Mutations in an antibody Fv directed at a Lysobacter helix-turn-helix protein

The target was a helix-turn-helix family protein from Lysobacter: MPNLATILKDEIARISRKECRRLVDPLKKQVAAQRQDIASLKRERDSLKREVAALNKALNKPGNKAVAAKPQAESEGRHRFSAAGLRTLRKKLGVSAEEFGKLIGASGQSVYNWEQEKARPRQALLQQIAALRGIGKRQAQKLLEAG

The starting Fv, with its heavy (HC) and light (LC) chains each numbered sequentially, was: VH: EVQLQQSGAELVKPGASVKLSCTASGFTITFSFIHWVKQRPEQGLEWIGRIIPQFGDIKYDPKFQGKATITADTSSNTAYLQLSSLTSEDTAVYYCARENDDMYWGQGTTLTVSS VL: DIVLTQSQKFMSTSVGDRVSVTCKASQNISSYLAWYQQKPGQSPKALIYSASNRYSGVPDRFTGSGSGTDFTLTISNVQSEDLAEYFCQQDYSSIYTFGGGTKLEIK

Co-folded model of the target and the binder:
């Protein structure tokens, strides 16, 4: 027969576990609901990103042909592209190519292609890349967590 | 040189609305968090909300939901705080602040709501 | 909402002393706490981010410490220009909050 001290210790442990579960279970429900909301928001975000990309494509339809035929560096003088500069910036921010793309509204593959000199970003994206030179790793992480 | 220039002091009547401005120079607001903070002597600093202009993402403290409207215009490099249905409790100094890697505060705008 | 409590609203100290301003969070906020200094008639100035990291140009006598719920700003070798109100602020949540402030007087 267990002694009285052992019985009391077991009962105290049982009551403590019950009280801990009572406090934690509502939080677990909240976390599960929040995870479901996050998933829904991610889907909405992706849908909105597709919409923005489609609108940008529609706005640039005549410009795609013109941009392919003409250099644009003269019209924007202070936003010049350097693949080495882009690689340095992404290293400074400490982000993947996909994460970098999320900041400026481009795919990770596009960022990779620009770094490999297989393509050049358009002038609107060059302006955003230039604006990113004013932020650091901590700010980039906060932006990615918010977006 | 980073600067945030806030609009001048306002004296307004109860029930009116006011729109305060915060114009940035030395950086673009595109990838910044632009915050608005209310300060009353006995209430300290109260965070109103913030905007991320690149994403159009706005957050408010629930206390200011319906009272405050935060907007930004990247072409003028300016953020705005609109306060509606003004009461004497809205009398305060209002700061804008830029968050990149650091937090840089504007000079503040004094709003006085008085009959 | 995450409540930040600065239990001492006023503190008085002397030049050369060491003083500690405390901030207690209503929940675990890891190290997502900043400290601000506001001198009379001025805008707030950022001192500390992520609980313990000084911003550039902030004197070494300002030291941030703590994690979880209990945080401290320690000012060693207090100078007369440290006369200010000190605020903690959390960015753990997307909704930021400030502590109530601690006014430091120098005598």
């Amino acid at each position: 027969m267990p002694n009285l001290a052992t019985i009391l210790k077991d009962e105290i442990a049982r009551i403590s576990r019950k009280e801990c579960r009572r406090l934690v279970d509502p939080l677990k429900k909240q976390v599960a609901a929040q995870r479901q909301d996050i998933a829904s928001l991610k889907r909405e975000r992706d849908s909105l990103k597709r919409e923005v990309a489609a609108l940008n494509k529609a706005l640039n339809k005549p410009g795609n042909k013109a941009v392919a035929a003409k250099p644009q560096a003269e019209s924007e003088g202070r936003h010049r592209f350097s693949a080495a500069g882009l690689r340095t910036l992404r290293k400074k921010l400490g982000v993947s190519a996909e994460e970098f793309g999320k900041l400026i509204g481009a795919s990770g593959q596009s960022v990779y292609n620009w770094e490999q000199e297989k393509a050049r970003p358009r002038q609107a994206l060059l302006q955003q890349i230039a604006a990113l030179r004013g932020i650091g790793k901590r700010q980039a992480q906060k932006l990615l967590e918010a977006g | 040189e980073v600067q945030l220039q806030q609009s001048g002091a306002e004296l307004v009547k109860p029930g009116a609305s006011v729109k305060l401005s915060c114009t940035a120079s030395g950086f673009t607001i595109t990838f910044s968090f632009i915050h608005w903070v209310k300060q009353r002597p006995e209430q300290g600093l109260e965070w109103i909300g913030r905007i991320i202009p690149q994403f159009g993402d706005i957050k408010y403290d629930p206390k200011f939901q319906g009272k405050a409207t935060i907007t930004a215009d990247t072409s003028s490099n300016t953020a705005y705080l609109q306060l509606s249905s003004l009461t004497s409790e809205d009398t305060a100094v209002y700061y804008c602040a830029r968050e990149n890697d650091d937090m840089y505060w504007g000079q503040g705008t004094t709003l006085t709501v008085s009959s | 909402d995450i409540v930040l409590t600065q239990s001492q609203k006023f503190m008085s100290t002397s030049v050369g002393d060491r003083v500690s301003v405390t901030c207690k969070a209503s929940q675990n906020i890891s190290s997502y706490l900043a400290w601000y200094q506001q001198k009379p008639g001025q805008s707030p100035k950022a001192l500390i981010y992520s609980a313990s990291n000084r911003y550039s140009g902030v004197p070494d006598r300002f030291t941030g410490s703590g994690s979880g719920t209990d945080f401290t700003l320690t000012i060693s070798n207090v100078q007369s220009e440290d006369l200010a109100e000190y605020f903690c602020q959390q960015d753990y949540s997307s909704i930021y909050t400030f502590g109530g402030g601690t006014k430091l007087e120098i005598k």

Every structure and every effect on binding described here was computed by a predictive model, and none was measured.

The first mutant combined HC Phe31Val and HC Phe55Asn. HC Phe31, in CDR-H1, lay against target Leu103, Gln128, Ala131, Leu132, Ile135 and Leu143, with its backbone hydrogen-bonded to Gln139. HC Phe55, in CDR-H2, touched target Leu103, Leu143 and Gly147. The pair came out behind the starting design in the prediction. The model could not place the mutant reliably, but replacing both rings with smaller groups probably left this largely nonpolar patch poorly covered.

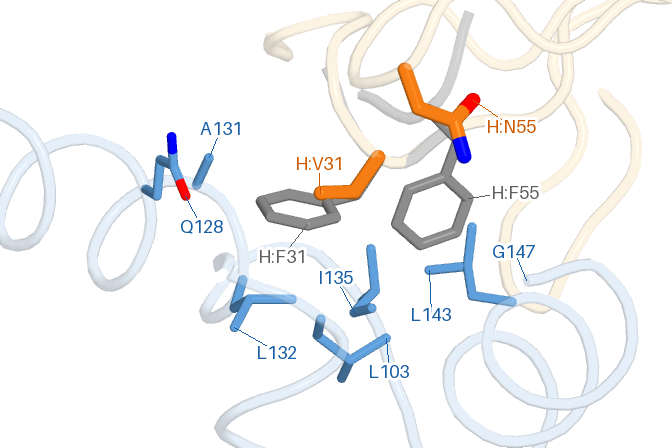
HC Phe31Val and Phe55Asn overlaid on the earlier pose, with old side chains in gray, new ones in orange and target residues, including Leu103, Ile135 and Leu143, in blue. These views use one predicted model apiece and draw its polar contacts as dashes; some don't hold up in repeat predictions, and the text doesn't count them.

HC Asp57Glu and HC Met103Leu were tried next. HC Asp57 only grazed target Ala146, and HC Met103, in CDR-H3, had no stable contact with the target. The calculation disfavored this mutant and gave it no dependable binding pose. The sparse original contacts did not explain why.

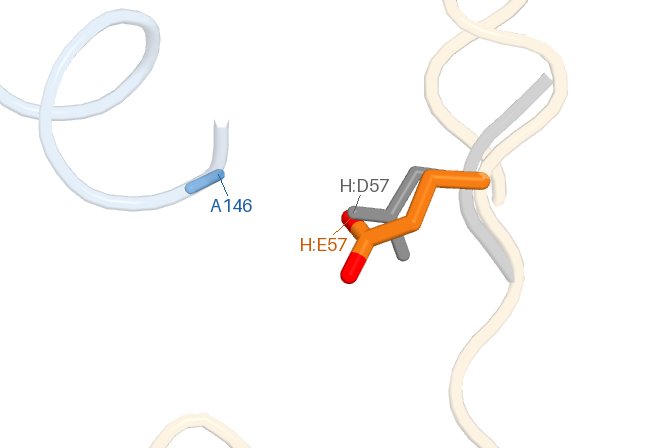
HC Asp57Glu overlaid on the earlier pose, beside target Ala146.

HC Asp101Ser altered a CDR-H3 residue that hydrogen-bonded to the backbone of target Gly136 and Gln139 and, through its own backbone, to Arg138. The result was a predicted loss. No trustworthy complex emerged, but a short, neutral serine would plausibly be a poorer partner than a carboxylate for the backbone amides at the start of a target helix.

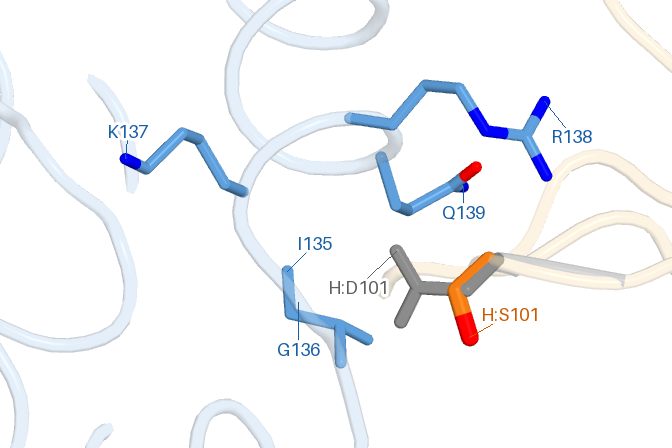
HC Asp101Ser overlaid on the earlier pose, with target Ile135 through Gln139.

Another mutant paired HC Phe55His, at the ring touching target Leu103 and Leu143, with LC Tyr49Arg, at a framework residue resting against target Arg138. It was less likely to bind, by the model, and its placement was uncertain. Histidine may have been too polar for the leucines, or the new arginine may have repelled target Arg138.

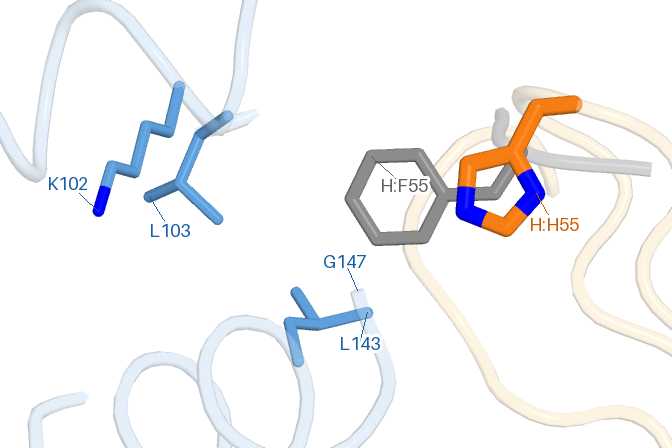
HC Phe55His overlaid on the earlier pose, near target Leu103 and Leu143.

HC Asn100Val replaced a CDR-H3 side chain that leaned on target Ile135. This mutation was expected to reduce affinity. Its new contacts could not be established, but a nonpolar neighbor was evidently not enough to favor valine. The loop may have needed asparagine's polar amide or its tolerance of unusual backbone angles.

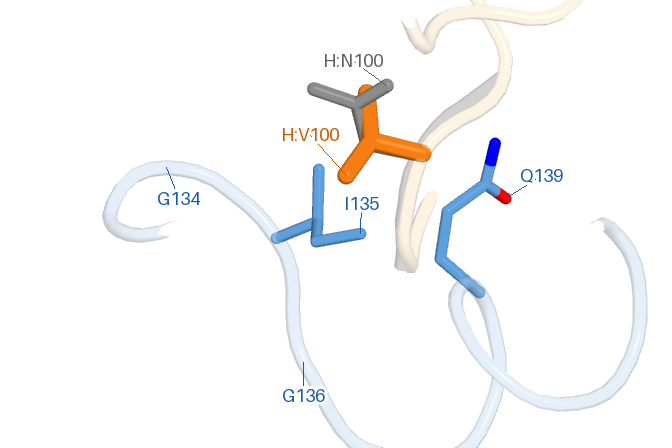
HC Asn100Val overlaid on the earlier pose, with target Gly134, Ile135, Gly136 and Gln139.

HC Phe31Arg exchanged the ring lying among target Leu103, Leu132, Ile135 and Leu143 for a long, charged side chain. The mutant fell behind in the prediction, with no well-defined docking. The cost of burying a charge among those nonpolar residues was a likely cause.

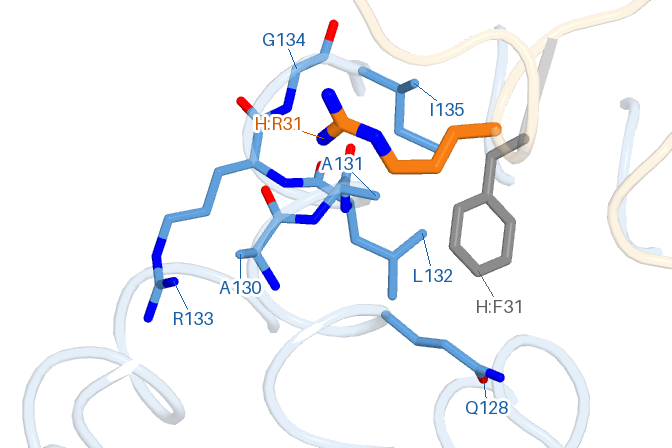
HC Phe31Arg overlaid on the earlier pose, near target Gln128, Ala131, Leu132 and Ile135.

HC Ser32Asp was then combined with HC Phe55Leu. The serine brushed target Gln139, while the phenylalanine covered target Leu103, Leu143 and Gly147. A predicted loss followed, and the bound geometry was unresolved. Leucine may have lacked the reach of the ring, although the added charge could equally have been responsible.

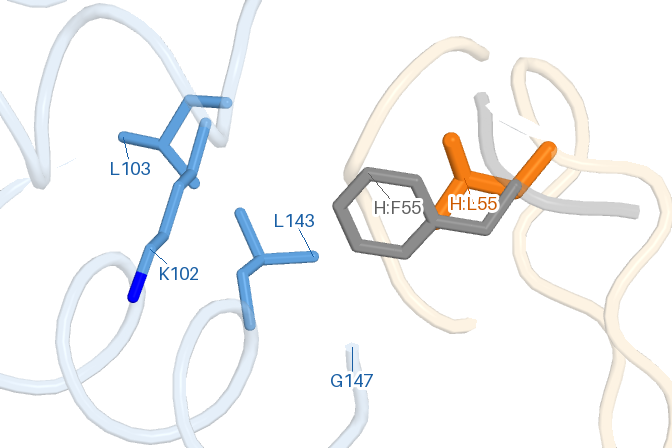
HC Phe55Leu overlaid on the earlier pose, with target Lys102, Leu103, Leu143 and Gly147.

The next mutant carried HC Asn100Ile, at the contact with target Ile135, and LC Tyr55Gln, at a CDR-L2 residue that scarcely reached target Arg138. It was disfavored by the calculation, which settled on no reliable pose. Together with the valine result, this suggested that branched nonpolar residues suited HC position 100 poorly, though the LC mutation may have contributed.

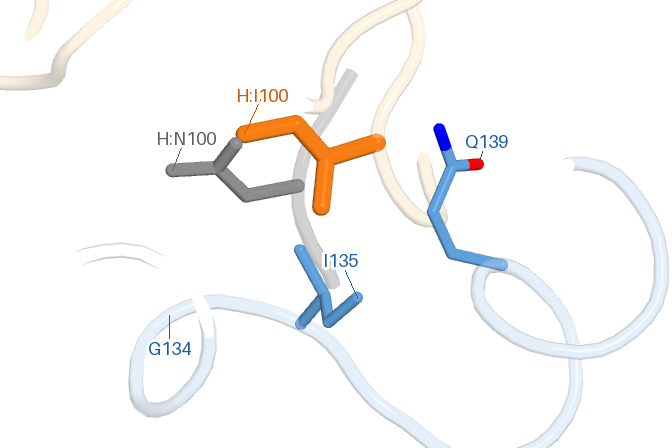
HC Asn100Ile with target Gly134, Ile135 and Gln139.

HC Phe55Leu was also paired with HC Met103Tyr. Of the original residues, only the phenylalanine steadily touched the target, at Leu103, Leu143 and Gly147. The model rated this mutant less likely to bind and left its orientation in doubt, so the starting Fv remained the best design so far. Loss of the ring at HC position 55 was again a plausible cause, but was not tested alone.

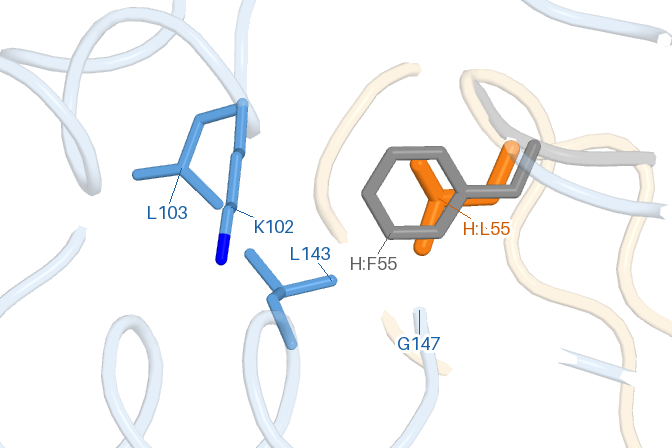
HC Phe55Leu overlaid on the earlier pose, facing target Leu103 and Leu143.

HC Phe55Tyr came together with LC Tyr32Gly. The former added a hydroxyl to the ring on target Leu103 and Leu143, and the latter removed a CDR-L1 side chain with no lasting target contact. The predicted gain was large, and both mutations were carried forward. HC Tyr55 hydrogen-bonded to the backbone of target Leu103, while LC Gly32 made no steady contact. Elsewhere, HC Thr30 met target Ala131 and HC Asp101 gained a bond to the backbone of target Arg138, whereas target Leu103 lost its packing with HC Phe31 and its bond to HC Gln54. Keeping the ring while adding a hydrogen bond offered a reasonable explanation, but the share of each mutation was unknown.

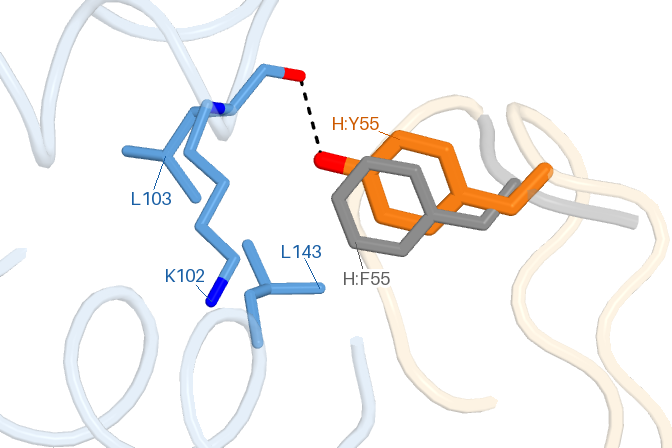
HC Phe55Tyr with target Lys102, Leu103 and Leu143, the old binder overlaid on the new pose.

On this background, HC Thr28Pro changed a CDR-H1 residue in marginal contact with target Ala131. It came out ahead in the prediction and was kept. The proline packed against that alanine, and its ring probably supplied a closer nonpolar fit, perhaps also stiffening the loop.

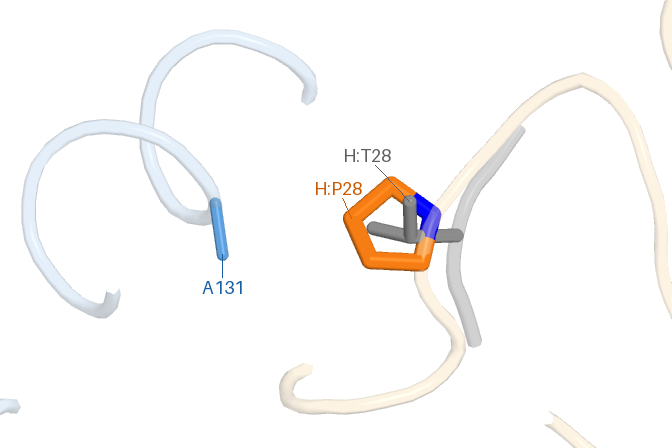
HC Thr28Pro beside target Ala131.

HC Asp57His and LC Tyr96Asp followed. HC Asp57 lightly touched target Ala146, and LC Tyr96, in CDR-L3, hydrogen-bonded to target Lys142. The pair was expected to reduce affinity sharply relative to the best design so far, and yielded no credible pose. Although aspartate could attract lysine, it may have been too short to replace the tyrosine, and it added negative charge where HC Glu99 and LC Asp91 already engaged target Lys142. A cost from the histidine could not be excluded.

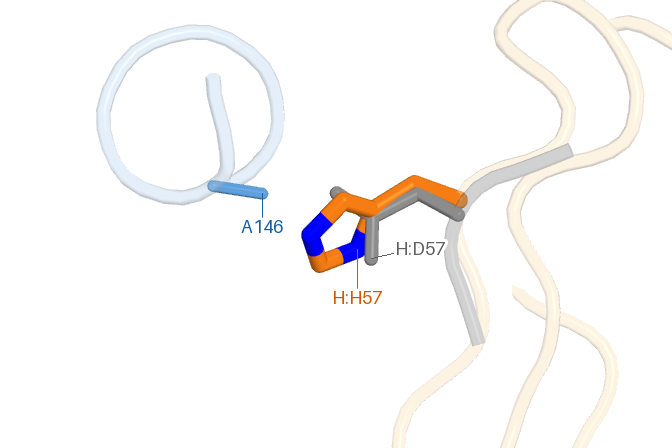
HC Asp57His overlaid on the earlier pose, beside target Ala146.

HC Phe31Tyr was introduced with LC Ser94Gln. The phenylalanine occupied the patch around target Gln128, Leu132 and Ile135, and the CDR-L3 serine had no regular partner on the target. The calculation favored this mutant, which became the best design so far. HC Tyr31 retained the packing and added hydrogen bonds to target Gln128 and the backbone of Leu103, while LC Gln94 just reached target Glu145 and Ala146. HC Asn100 gained bonds to the backbone of target Gly134 and Gly136 and packed against Gln139. The bonds from HC Gln54 to target Gln128 and from HC Asp101 to target Gly136 were lost. The hydroxyl plausibly helped by satisfying polar groups at the edge of the patch, though its effect was not isolated.

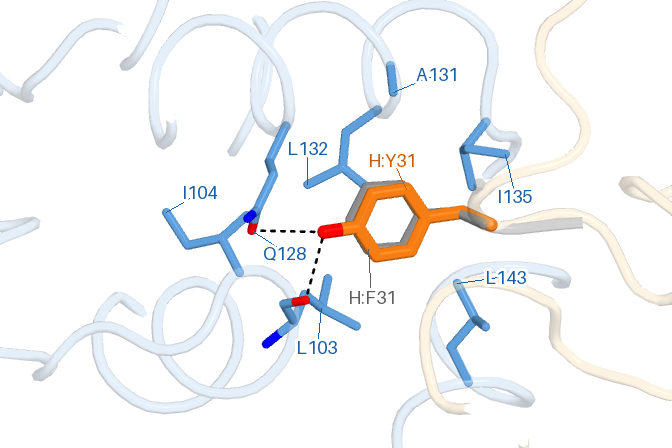
HC Phe31Tyr among target Leu103, Gln128, Leu132, Ile135 and Leu143.

HC Ile52Val and HC Asp57Glu altered CDR-H2, where the isoleucine rested on target Leu143 and the aspartate skimmed target Ala146. Together they were expected to enhance affinity, and both were retained. HC Val52 made only faint contact with the leucine, HC Glu57 stayed peripheral, and the backbone of HC Glu99 lost a hydrogen bond to target Gln139. These contacts did not account for the gain. HC Asp57Glu had earlier appeared in a disfavored pair, so its own value remained unclear.

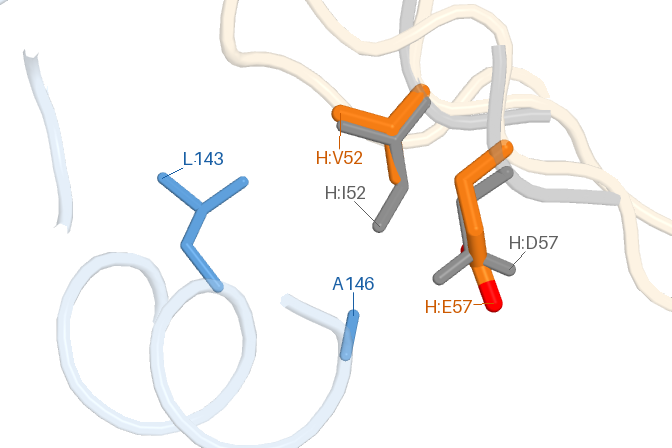
HC Ile52Val and Asp57Glu with target Leu143 and Ala146.

HC Glu99Leu replaced the CDR-H3 residue that formed a salt bridge with target Lys142. The mutant came out far behind the best design so far in the prediction. It could not be docked with confidence, and the likeliest reason was that leucine offered the lysine neither a countercharge nor a hydrogen bond.

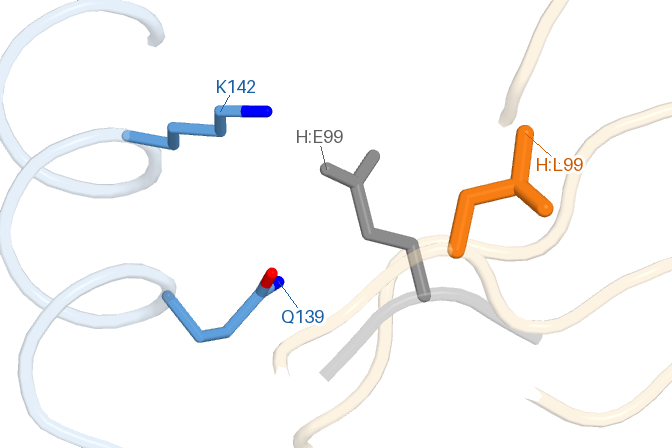
HC Glu99Leu overlaid on the earlier pose, with target Gln139 and Lys142.

The best design overall carried HC Thr28Pro, Phe31Tyr, Ile52Val, Phe55Tyr and Asp57Glu, with LC Tyr32Gly and Ser94Gln. By the model, it was far more likely to bind than the starting Fv, and its interface was predicted with confidence.

Its sequence was: VH: EVQLQQSGAELVKPGASVKLSCTASGFPITYSFIHWVKQRPEQGLEWIGRIVPQYGEIKYDPKFQGKATITADTSSNTAYLQLSSLTSEDTAVYYCARENDDMYWGQGTTLTVSS VL: DIVLTQSQKFMSTSVGDRVSVTCKASQNISSGLAWYQQKPGQSPKALIYSASNRYSGVPDRFTGSGSGTDFTLTISNVQSEDLAEYFCQQDYSQIYTFGGGTKLEIK

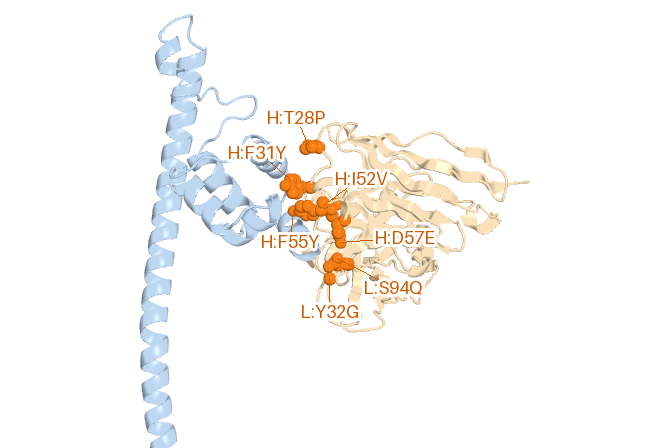
The final complex, with the target in pale blue, the binder in pale orange and side chains that differ from the start as orange spheres.

Taken together, the predictions favored aromatic rings over the nonpolar patch around target Leu103, Leu132, Ile135 and Leu143. The best designs had tyrosines at HC positions 31 and 55, both hydrogen-bonded to the backbone of target Leu103, supported by HC Phe33 on target Lys142 and Leu143 and by HC Pro28 near target Ala131. Along target Gly134 to Gln139, the model preferred the small polar side chains of HC Asn100 and Asp101, which bonded to the backbone, with LC Tyr49 lying against target Arg138. At target Lys142, it favored keeping the salt bridges from HC Glu99 and LC Asp91 and the hydrogen bond from LC Tyr96.

Single mutations argued against arginine at HC position 31, leucine at 99, valine at 100 and serine at 101. Less conclusively, because they were changed only in pairs, the predictions also discouraged smaller side chains at HC positions 31 and 55 and charged replacements for LC Tyr49 and Tyr96.